The binder, an antibody Fv, covers a patch of strands and loops on small ribosomal subunit protein uS17, where hydrophobic side chains lie among charged ones. Each reported effect rests on a computed assessment of a predicted structure; nothing is measured.

Target sequence: MSESNVTEETKAARGFRKTRQGLVVSDKMDKTVVVAVEDRVTHALYGKVIRRTEKLKAHDEQNAAGVGDRVLLMETRPLSATKRWRVVEVLEKAK

Starting design: VH: QVQLVQSGAEVKKPGASVKVSCKASGYTFEEYAMNWMRQAPGQGLEWMGWINHLLRESKYADKFQGRVTFTLDTSISTAYMELSRLRSDDTAVYYCARIDLEYQAFAYWGQGTLVTVSS VL: DVVMTQSPLSLPVTLGQPASISCRSSQSLVDTKGNNDLHWYLQKPGQSPQLLIYKASNRASGVPDRFSGSGSGTDFTLKISRVEAEDVGVYYCMQNIQYPYTFGQGTKLEIK

Modelled complex:
């Protein structure tokens, strides 16, 4: 029924590709970065809110992002078995 | 092919507000932040901030915080900059600009909008 | 804020001669990939700025090879090997390693 009832779903309105943001933790591969994205999840058994870090492989066509940069990612067609995101913007350079 | 076309020159009195538009074409408008700069006559360039549709966020340089507001109308691919409580030293050419991800620099600029603030 | 200081502020040049513009930043512009987040723009009379050099030393598409950039860290140089009439205008360096993004004061190049 509702396609987007959680906070994370409000960022991915119907008809738009999903977006995420996070910190680059690896930039060693050509045109690929690994981005750490923090999610908040509720533990099903205990009902606690916990923070989980998910690492996403993202395509960085221009090698624009470096370790520690905050980046905006957009969902894209699969580029490989594990690469389904692309870097859209470098939001803030590492300090 | 990327084009940024701004609204025409404005003459305002001190204390008024001005709203400058920037219509974009040649790219997916909502995927890139729109940045704003200004340039007082005979002076250098000054970054004012940006608005990012995907983040639903704006960033303002501290100097303009509280007086400037950025908005978007994605249905017509247009960004707006509104500056309130105008002073004579707000007389400047205002530019919209977009970063190119490959260059990580402002590759695309609007033609500029002269705003003159005088009594 | 990162302060960007250009010199000279006024640069009269004889047509066909070289020109050199200095830009210094109040802190390092080197990012974690080793790139310098320093860019050069030319604003021709009556026009908006145009990108010449990005990341200190790379020419943007369509920029003639008589333009070159060099430097690293806090000290950067733009060179024009042989000045042409179309090179007249104001040159700006800019950093975007941190907010707020800041520009140098500009260097006005004129044919004398």
């Amino acid at each position: 029924m509702s396609e987007s009832n959680v906070t994370e779903e409000t960022k991915a309105a119907r008809g738009f590709r999903k977006t995420r943001q996070g910190l680059v933790v690896s930039d060693k591969m050509d045109k690929t970065v690994v981005v750490a994205v923090e999610d908040r999840v509720t533990h099903a058994l205990y009902g606690k809110v916990i923070r989980r870090t998910e690492k996403l492989k993202a395509h960085d066509e221009q090698n624009a992002a470096g370790v520690g940069d905050r980046v905006l990612l957009m969902e894209t067609r699969p580029l490989s078995a594990t690469k389904r995101w692309r870097v859209v913007e470098v939001l803030e350079k590492a300090k | 092919q990327v084009q940024l076309v701004q609204s025409g020159a404005e003459v305002k009195k001190p204390g008024a507000s001005v709203k400058v538009s920037c219509k974009a074409s040649g790219y997916t408008f909502e995927e890139y932040a729109m940045n704003w700069m200004r340039q007082a006559p005979g002076q250098g360039l000054e970054w004012m901030g940006w608005i990012n549709h995907l983040l639903r966020e704006s960033k303002y340089a501290d100097k303009f915080q509280g007086r400037v507001t950025f908005t978007l109308d994605t249905s017509i691919s247009t960004a707006y900059m509104e500056l309130s409580r105008l002073r004579s030293d707000d007389t400047a050419v205002y530019y919209c600009a977009r970063i190119d991800l490959e260059y990580q620099a402002f590759a695309y600029w609007g033609q500029g909008t002269l705003v003159t603030v005088s009594s | 804020d990162v302060v960007m200081t250009q010199s000279p502020l006024s640069l009269p040049v004889t047509l066909g001669q070289p020109a050199s513009i200095s830009c210094r930043s109040s802190q390092s512009l080197v990012d974690t990939k080793g790139n310098n987040d320093l860019h050069w723009y030319l604003q021709k009379p009556g026009q908006s700025p145009q990108l010449l050099i990005y990341k200190a030393s790379n020419r943007a598409s369509g920029v003639p090879d008589r333009f070159s950039g060099s430097g690293s860290g806090t000290d950067f140089t733009l060179k024009i090997s042989r000045v042409e009439a179309e090179d007249v205008g104001v040159y700006y360096c800019m950093q975007n390693i941190q907010y707020p993004y800041t520009f140098g004061q500009g260097t006005k190049l004129e044919i004398k």

Binder residues are marked HC (heavy chain) or LC (light chain), and unmarked residues are the target's. Numbering is sequential along each chain. Each mutant is built on and compared with the current lead, initially the starting design, and only mutants that improve on it carry forward.

HC Asn52Tyr + HC Leu55Ile + LC Tyr99Ala replaces, respectively, a hydrogen-bond partner of Glu89, a leucine against Leu72 and Leu91, and a tyrosine that meets Glu92 and bonds to the Leu91 backbone. The combination is expected to weaken binding. No reliable pose emerges, so the cause stays open.

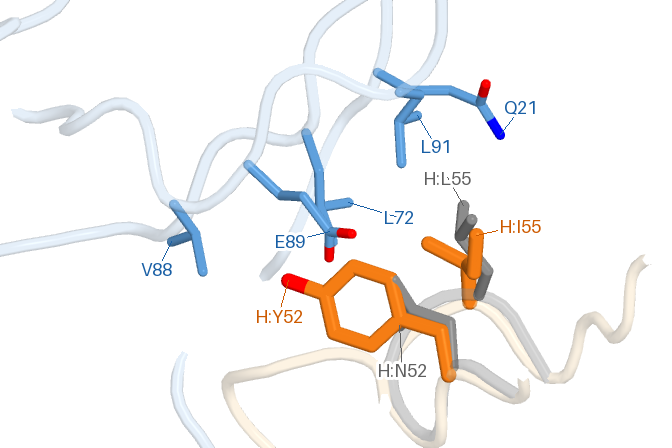
HC Asn52Tyr + HC Leu55Ile overlaid on the earlier pose, with old side chains gray, new ones orange, and target residues including Leu72, Glu89 and Leu91 blue. Throughout, dashed lines are the polar contacts of just the one model drawn; the discussion ignores those that don't recur across predictions.

In HC Ala33Asn + HC Arg56Tyr + HC Leu101Ala, the original alanine grazes Glu89, the arginine has no lasting contact, and the CDR-H3 leucine rests on Ala64. Predicted affinity goes down sharply. The mutant cannot be placed with confidence, leaving no contacts to interpret.

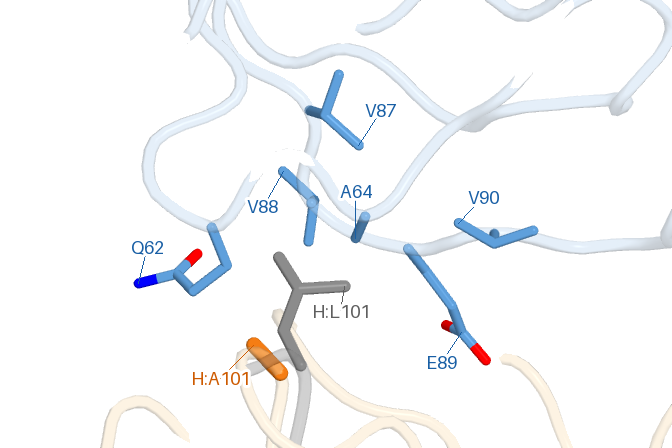
HC Leu101Ala overlaid on the earlier pose, near Ala64 and Val87.

HC Leu101Gln + HC Gln104Met + LC Asp31Arg alters two CDR-H3 residues on Ala64 and a CDR-L1 salt bridge to Lys93. The computed verdict is worsened binding. The pose is uncertain, although an arginine near Lys93 could plausibly be repelled.

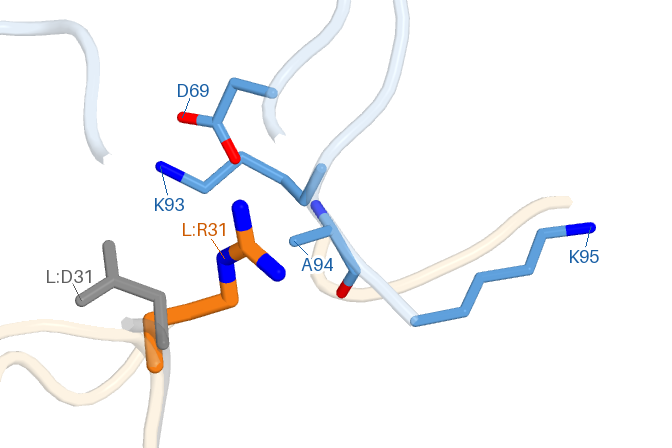
LC Asp31Arg overlaid on the earlier pose, near Asp69 and Lys93.

HC Glu102Lys + LC Asp37Met removes two acids, one lying against Gln62 and the other salt-bridged to Lys93. If tested, this mutant is predicted to come out ahead, and it becomes the current lead. The lysine still meets Gln62, while the methionine packs against Lys93. Reduced negative charge or nonpolar contact with the stem of Lys93 may help, but neither swap is isolated.

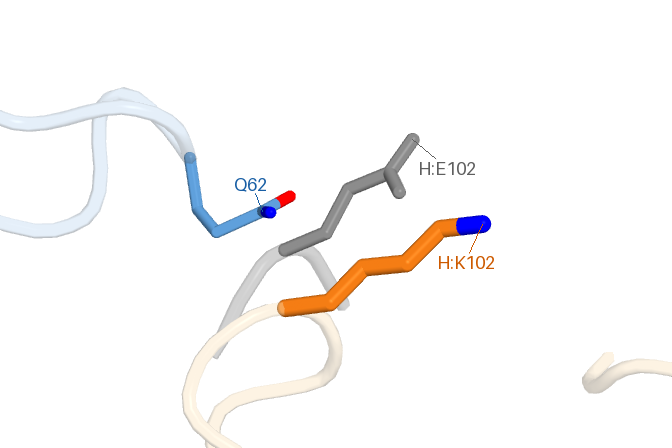
HC Glu102Lys beside Gln62.

LC Ile97Val + LC Tyr99Asn shortens two CDR-L3 residues, the first touching Lys93 and the second Leu91 and Glu92. Relative to the current lead, the modelled pair seems to disfavor complex formation. The new residues only skim Lys93 and Glu92, and the Leu91 backbone bond disappears. These losses probably outweigh an added contact between HC Leu101 and Gln62.

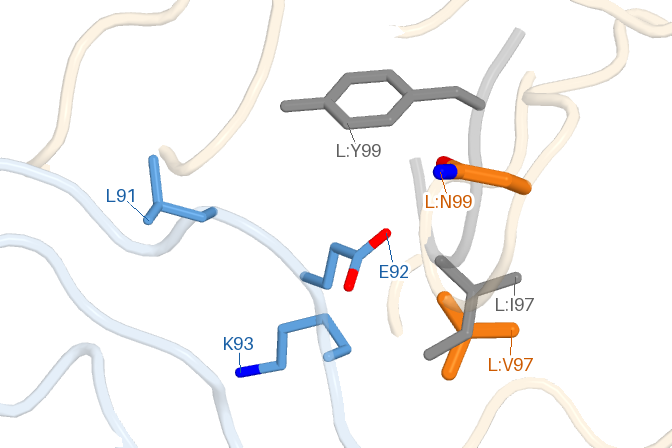
LC Ile97Val + LC Tyr99Asn with Leu91, Glu92 and Lys93.

HC Arg56Val + HC Leu101Val + LC Tyr99Glu changes the unengaged arginine, the leucine on Ala64 and the tyrosine on Glu92. This variant is predicted to bind far less avidly than the current lead. Without a dependable pose, repulsion between the new glutamate and Glu92 is only a possibility.

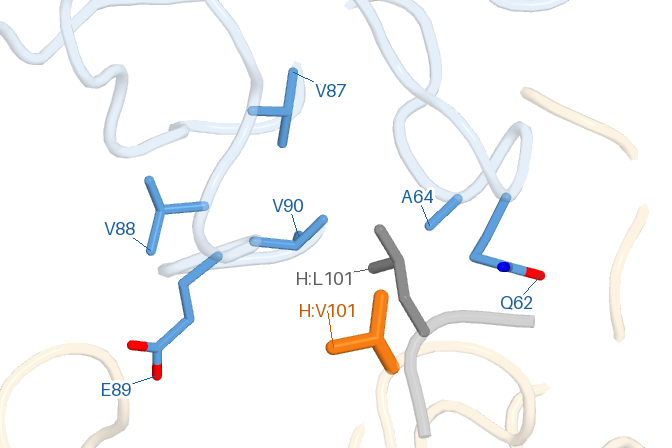
HC Leu101Val with Gln62, Ala64 and Val87.

HC Tyr32His exchanges a CDR-H1 ring that brushes Val88 and Glu89. The swap is expected to improve binding and joins the current lead. Histidine touches the same residues just as lightly, so local contacts do not explain the gain. A salt bridge appearing between HC Glu57 and Arg70 may contribute.

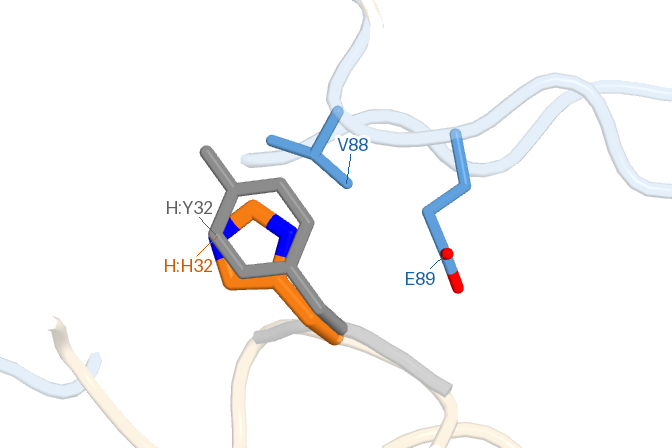
HC Tyr32His beside Val88 and Glu89.

LC Met37Tyr puts an aromatic ring in place of the methionine on Lys93. Predicted affinity goes down. The tyrosine packs against and hydrogen-bonds to Lys93, and bonds to Lys95 and Asn63 form elsewhere. However, LC Asp31 nears the like-charged Asp69, and both the Arg70 salt bridge and the HC Gln104 bond to Ala64 vanish, suggesting that the ring unsettles the wider interface.

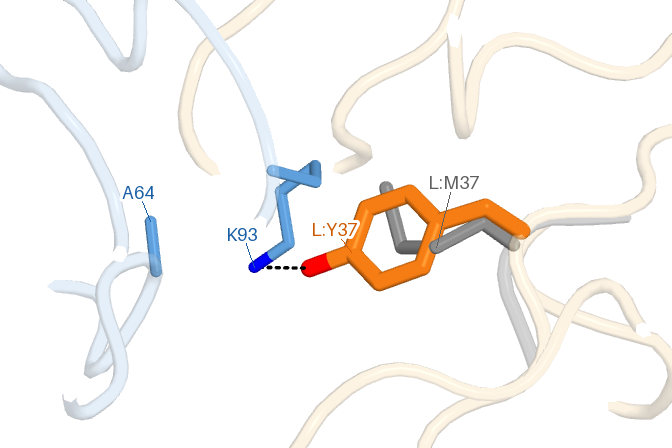
LC Met37Tyr with Ala64 and Lys93.

HC Ala33His + HC Leu54Ile replaces an alanine whose backbone bonds to Glu89 and a CDR-H2 leucine on Thr19 and Leu72. Computed binding holds steady. Both positions keep their contacts, with histidine adding packing on Glu89 and isoleucine reaching Met74. Loss of the Arg70 salt bridge and the HC Asn52 bond to Glu89 may offset this.

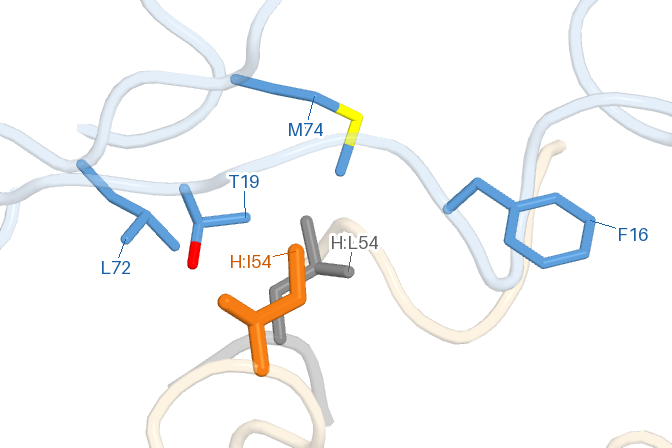
HC Leu54Ile among Thr19, Leu72 and Met74.

HC Glu31Lys reverses the charge of a residue that lies on Met74 and pairs with Arg86. In a test, it is expected to finish level with the current lead. The lysine keeps only the Met74 contact, which suggests that the salt bridge adds little.

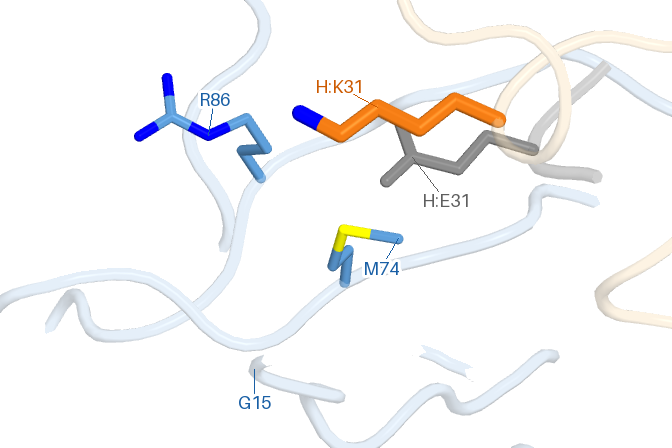
HC Glu31Lys with Met74 and Arg86.

In HC Glu30Ala + HC Ala33Ser + LC Lys33Arg, the outgoing glutamate grazes Phe16, the alanine bonds to Glu89, and the lysine lies along Asn63, Ala65 and Gly66. The set is predicted to favor complex formation and becomes the current lead. HC Ala30 makes no stable contact, while the serine adds a side-chain bond to Glu89. The arginine keeps the loop contacts, reaches Asp27, salt-bridges to Asp60 and bonds to the Asn63 and Ala65 backbones. Its guanidinium, which can donate several hydrogen bonds, seems suited to this acidic patch, although the credit cannot be divided among the swaps.

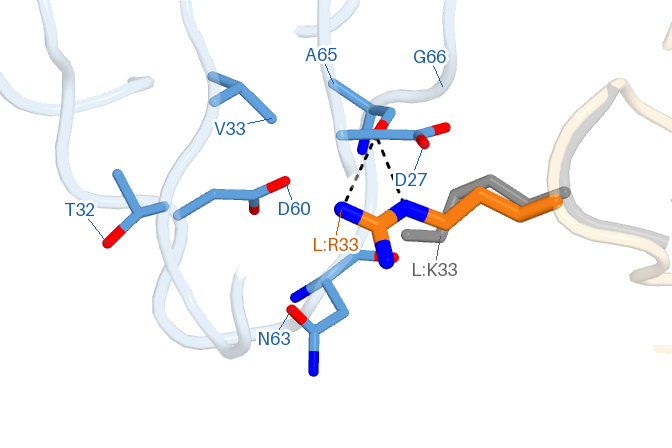
LC Lys33Arg with Asp27, Asp60, Asn63 and Ala65.

LC Tyr101Pro alters a CDR-L3 residue with no persistent target contact. The variant is predicted to bind about as well as the current lead. Proline also stays clear of the target, probably explaining the tolerance.

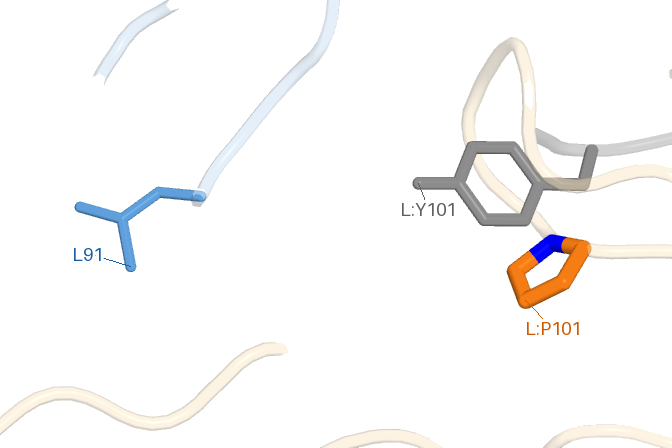
LC Tyr101Pro with Leu91.

HC Trp50Tyr + LC Ile97Gln replaces an unengaged tryptophan and the isoleucine on Lys93. The pair is expected to leave binding as is. The tyrosine skims Arg70, and the glutamine bonds to the Ala94 backbone, perhaps compensating for lost packing.

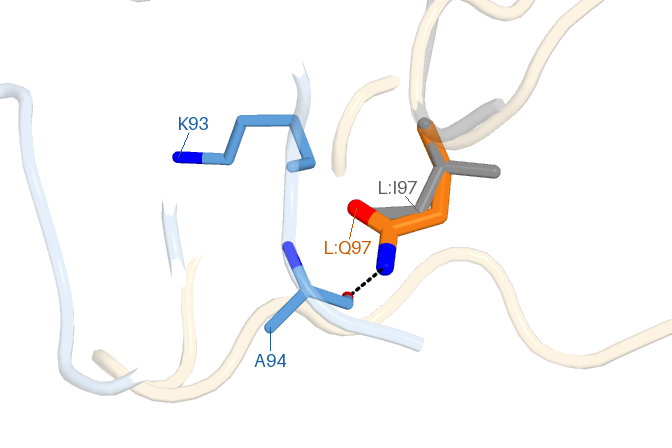
LC Ile97Gln beside Lys93 and Ala94.

HC Leu54Val + HC Leu55Asp + LC Asp31Asn changes two leucines that together cover Thr19, Gln21, Leu72, Met74 and Leu91, plus the acid paired with Lys93. Predicted affinity falls steeply. The pose shifts, leaving the valine on Thr19, Arg20 and Gln21 and the other two new residues without stable partners. Placing a charge at a hydrophobic patch and losing the salt bridge are both plausible causes.

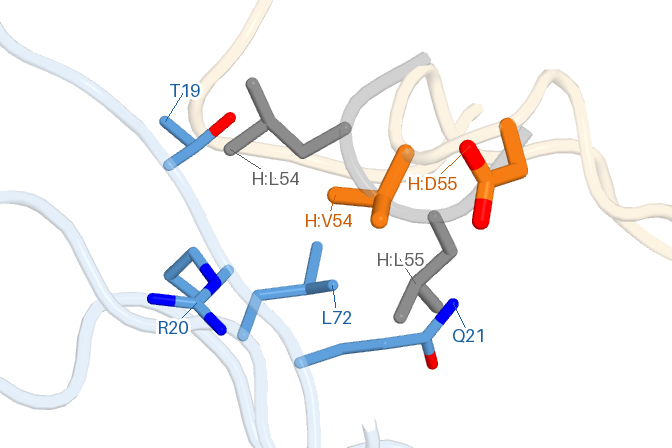
HC Leu54Val + HC Leu55Asp near Thr19, Gln21 and Leu72, with the old binder overlaid on the new pose.

HC Ser33Arg + HC Leu54Arg replaces the serine bonded to Glu89 and the leucine on Thr19, Leu72 and Met74. The computed verdict is unchanged binding. HC Arg33 salt-bridges to Glu89 and bonds to the Val90 and Leu91 backbones, whereas HC Arg54 retains only Thr19 and HC Asn52 releases Glu89. Gains and losses may cancel.

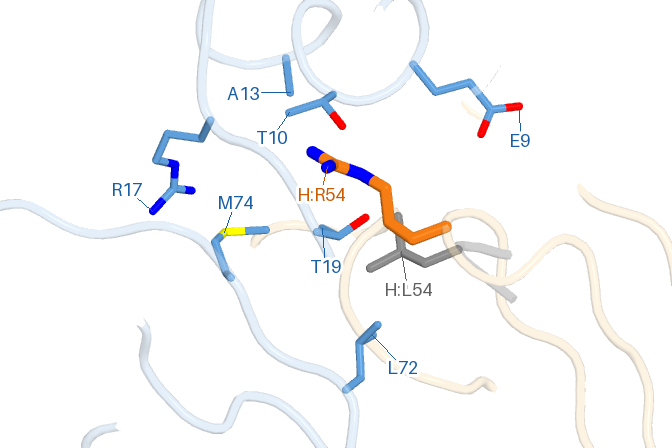
HC Leu54Arg with Thr19, Leu72 and Met74.

HC Glu31Ile + HC Leu55Val + LC Arg33His exchanges the salt-bridge partners of Arg86 and Asp60, along with the leucine on Gln21, Leu72 and Leu91. If tested, it is predicted to match the current lead. The isoleucine covers Met74 and Val88, the valine keeps only Gln21, and the histidine bonds to Asp27 and the Ala65 backbone. New bonds elsewhere, including HC His32 to Glu89, may help balance the losses.

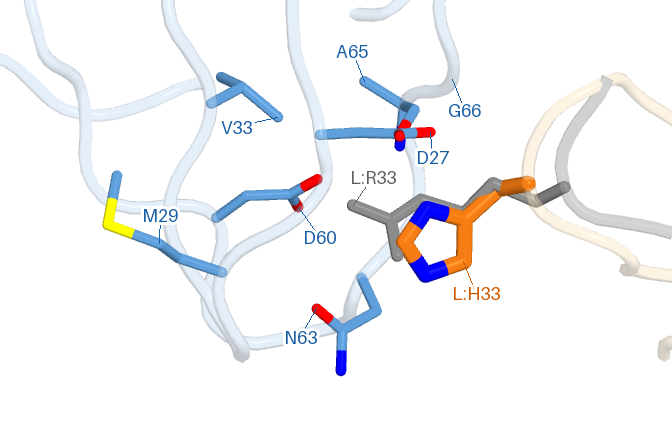
LC Arg33His with Asp27, Asp60 and Ala65.

HC His32Tyr + HC Leu55Phe + HC Leu101Lys alters the histidine grazing Glu89, the same CDR-H2 leucine, and the leucine on Ala64 and Val87. Relative to the current lead, the modelled swaps seem to disfavor complex formation. The tyrosine still grazes Glu89, the phenylalanine trades Leu91 for Arg20, and the lysine bonds to the Val88 backbone but approaches Arg86. Charge repulsion may contribute, as may undoing the favorable histidine swap.

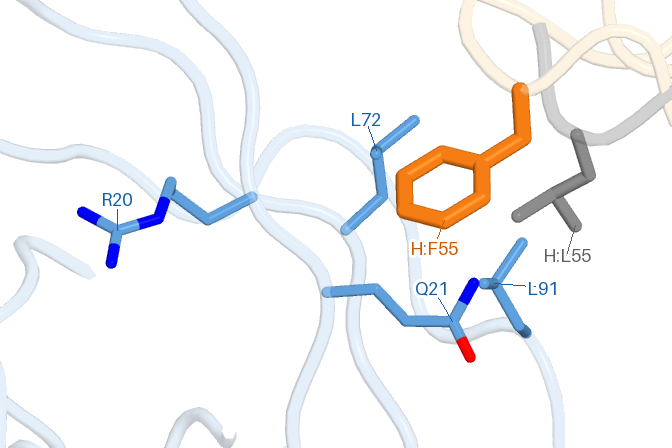
HC Leu55Phe among Arg20, Gln21, Leu72 and Leu91.

The best design overall carries HC Glu30Ala + HC Tyr32His + HC Ala33Ser + HC Glu102Lys + LC Lys33Arg + LC Asp37Met. It is predicted to bind far better than the start, with a confidently modelled interface.

Final sequence: VH: QVQLVQSGAEVKKPGASVKVSCKASGYTFAEHSMNWMRQAPGQGLEWMGWINHLLRESKYADKFQGRVTFTLDTSISTAYMELSRLRSDDTAVYYCARIDLKYQAFAYWGQGTLVTVSS VL: DVVMTQSPLSLPVTLGQPASISCRSSQSLVDTRGNNMLHWYLQKPGQSPQLLIYKASNRASGVPDRFSGSGSGTDFTLKISRVEAEDVGVYYCMQNIQYPYTFGQGTKLEIK

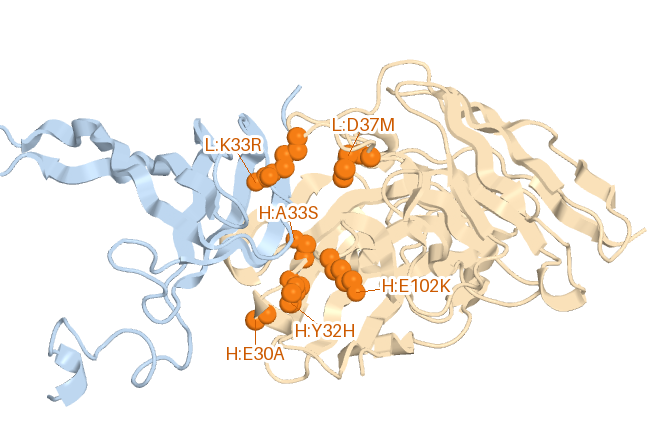
The final complex, with the target pale blue, the binder pale orange and side chains that differ from the start as orange spheres.

Against this target, the predictions favor nonpolar packing supported by polar contacts. HC Leu54 and HC Leu55 cover the strand surface around Leu72, HC Leu101 rests on Ala64 and Val87, and LC Tyr99 holds Leu91 and Glu92. Around them, the preferred design offers hydrogen-bond donors to Glu89 (HC Ser33) and to the region from Asp60 to Ala65 (LC Arg33, HC Gln104), and flanks Lys93 with an acid and a flexible nonpolar chain (LC Asp31, LC Met37). Single swaps support HC His32 and LC Met37 over tyrosine, while the Arg86 salt bridge and the LC Tyr101 ring appear dispensable.

The predictions argue against replacing HC Leu101, LC Tyr99 or LC Asp31, or exchanging HC Leu55 for an acid, although each warning comes from combined swaps. They also suggest that an extra hydrogen bond is worth little when existing contacts are lost to make it.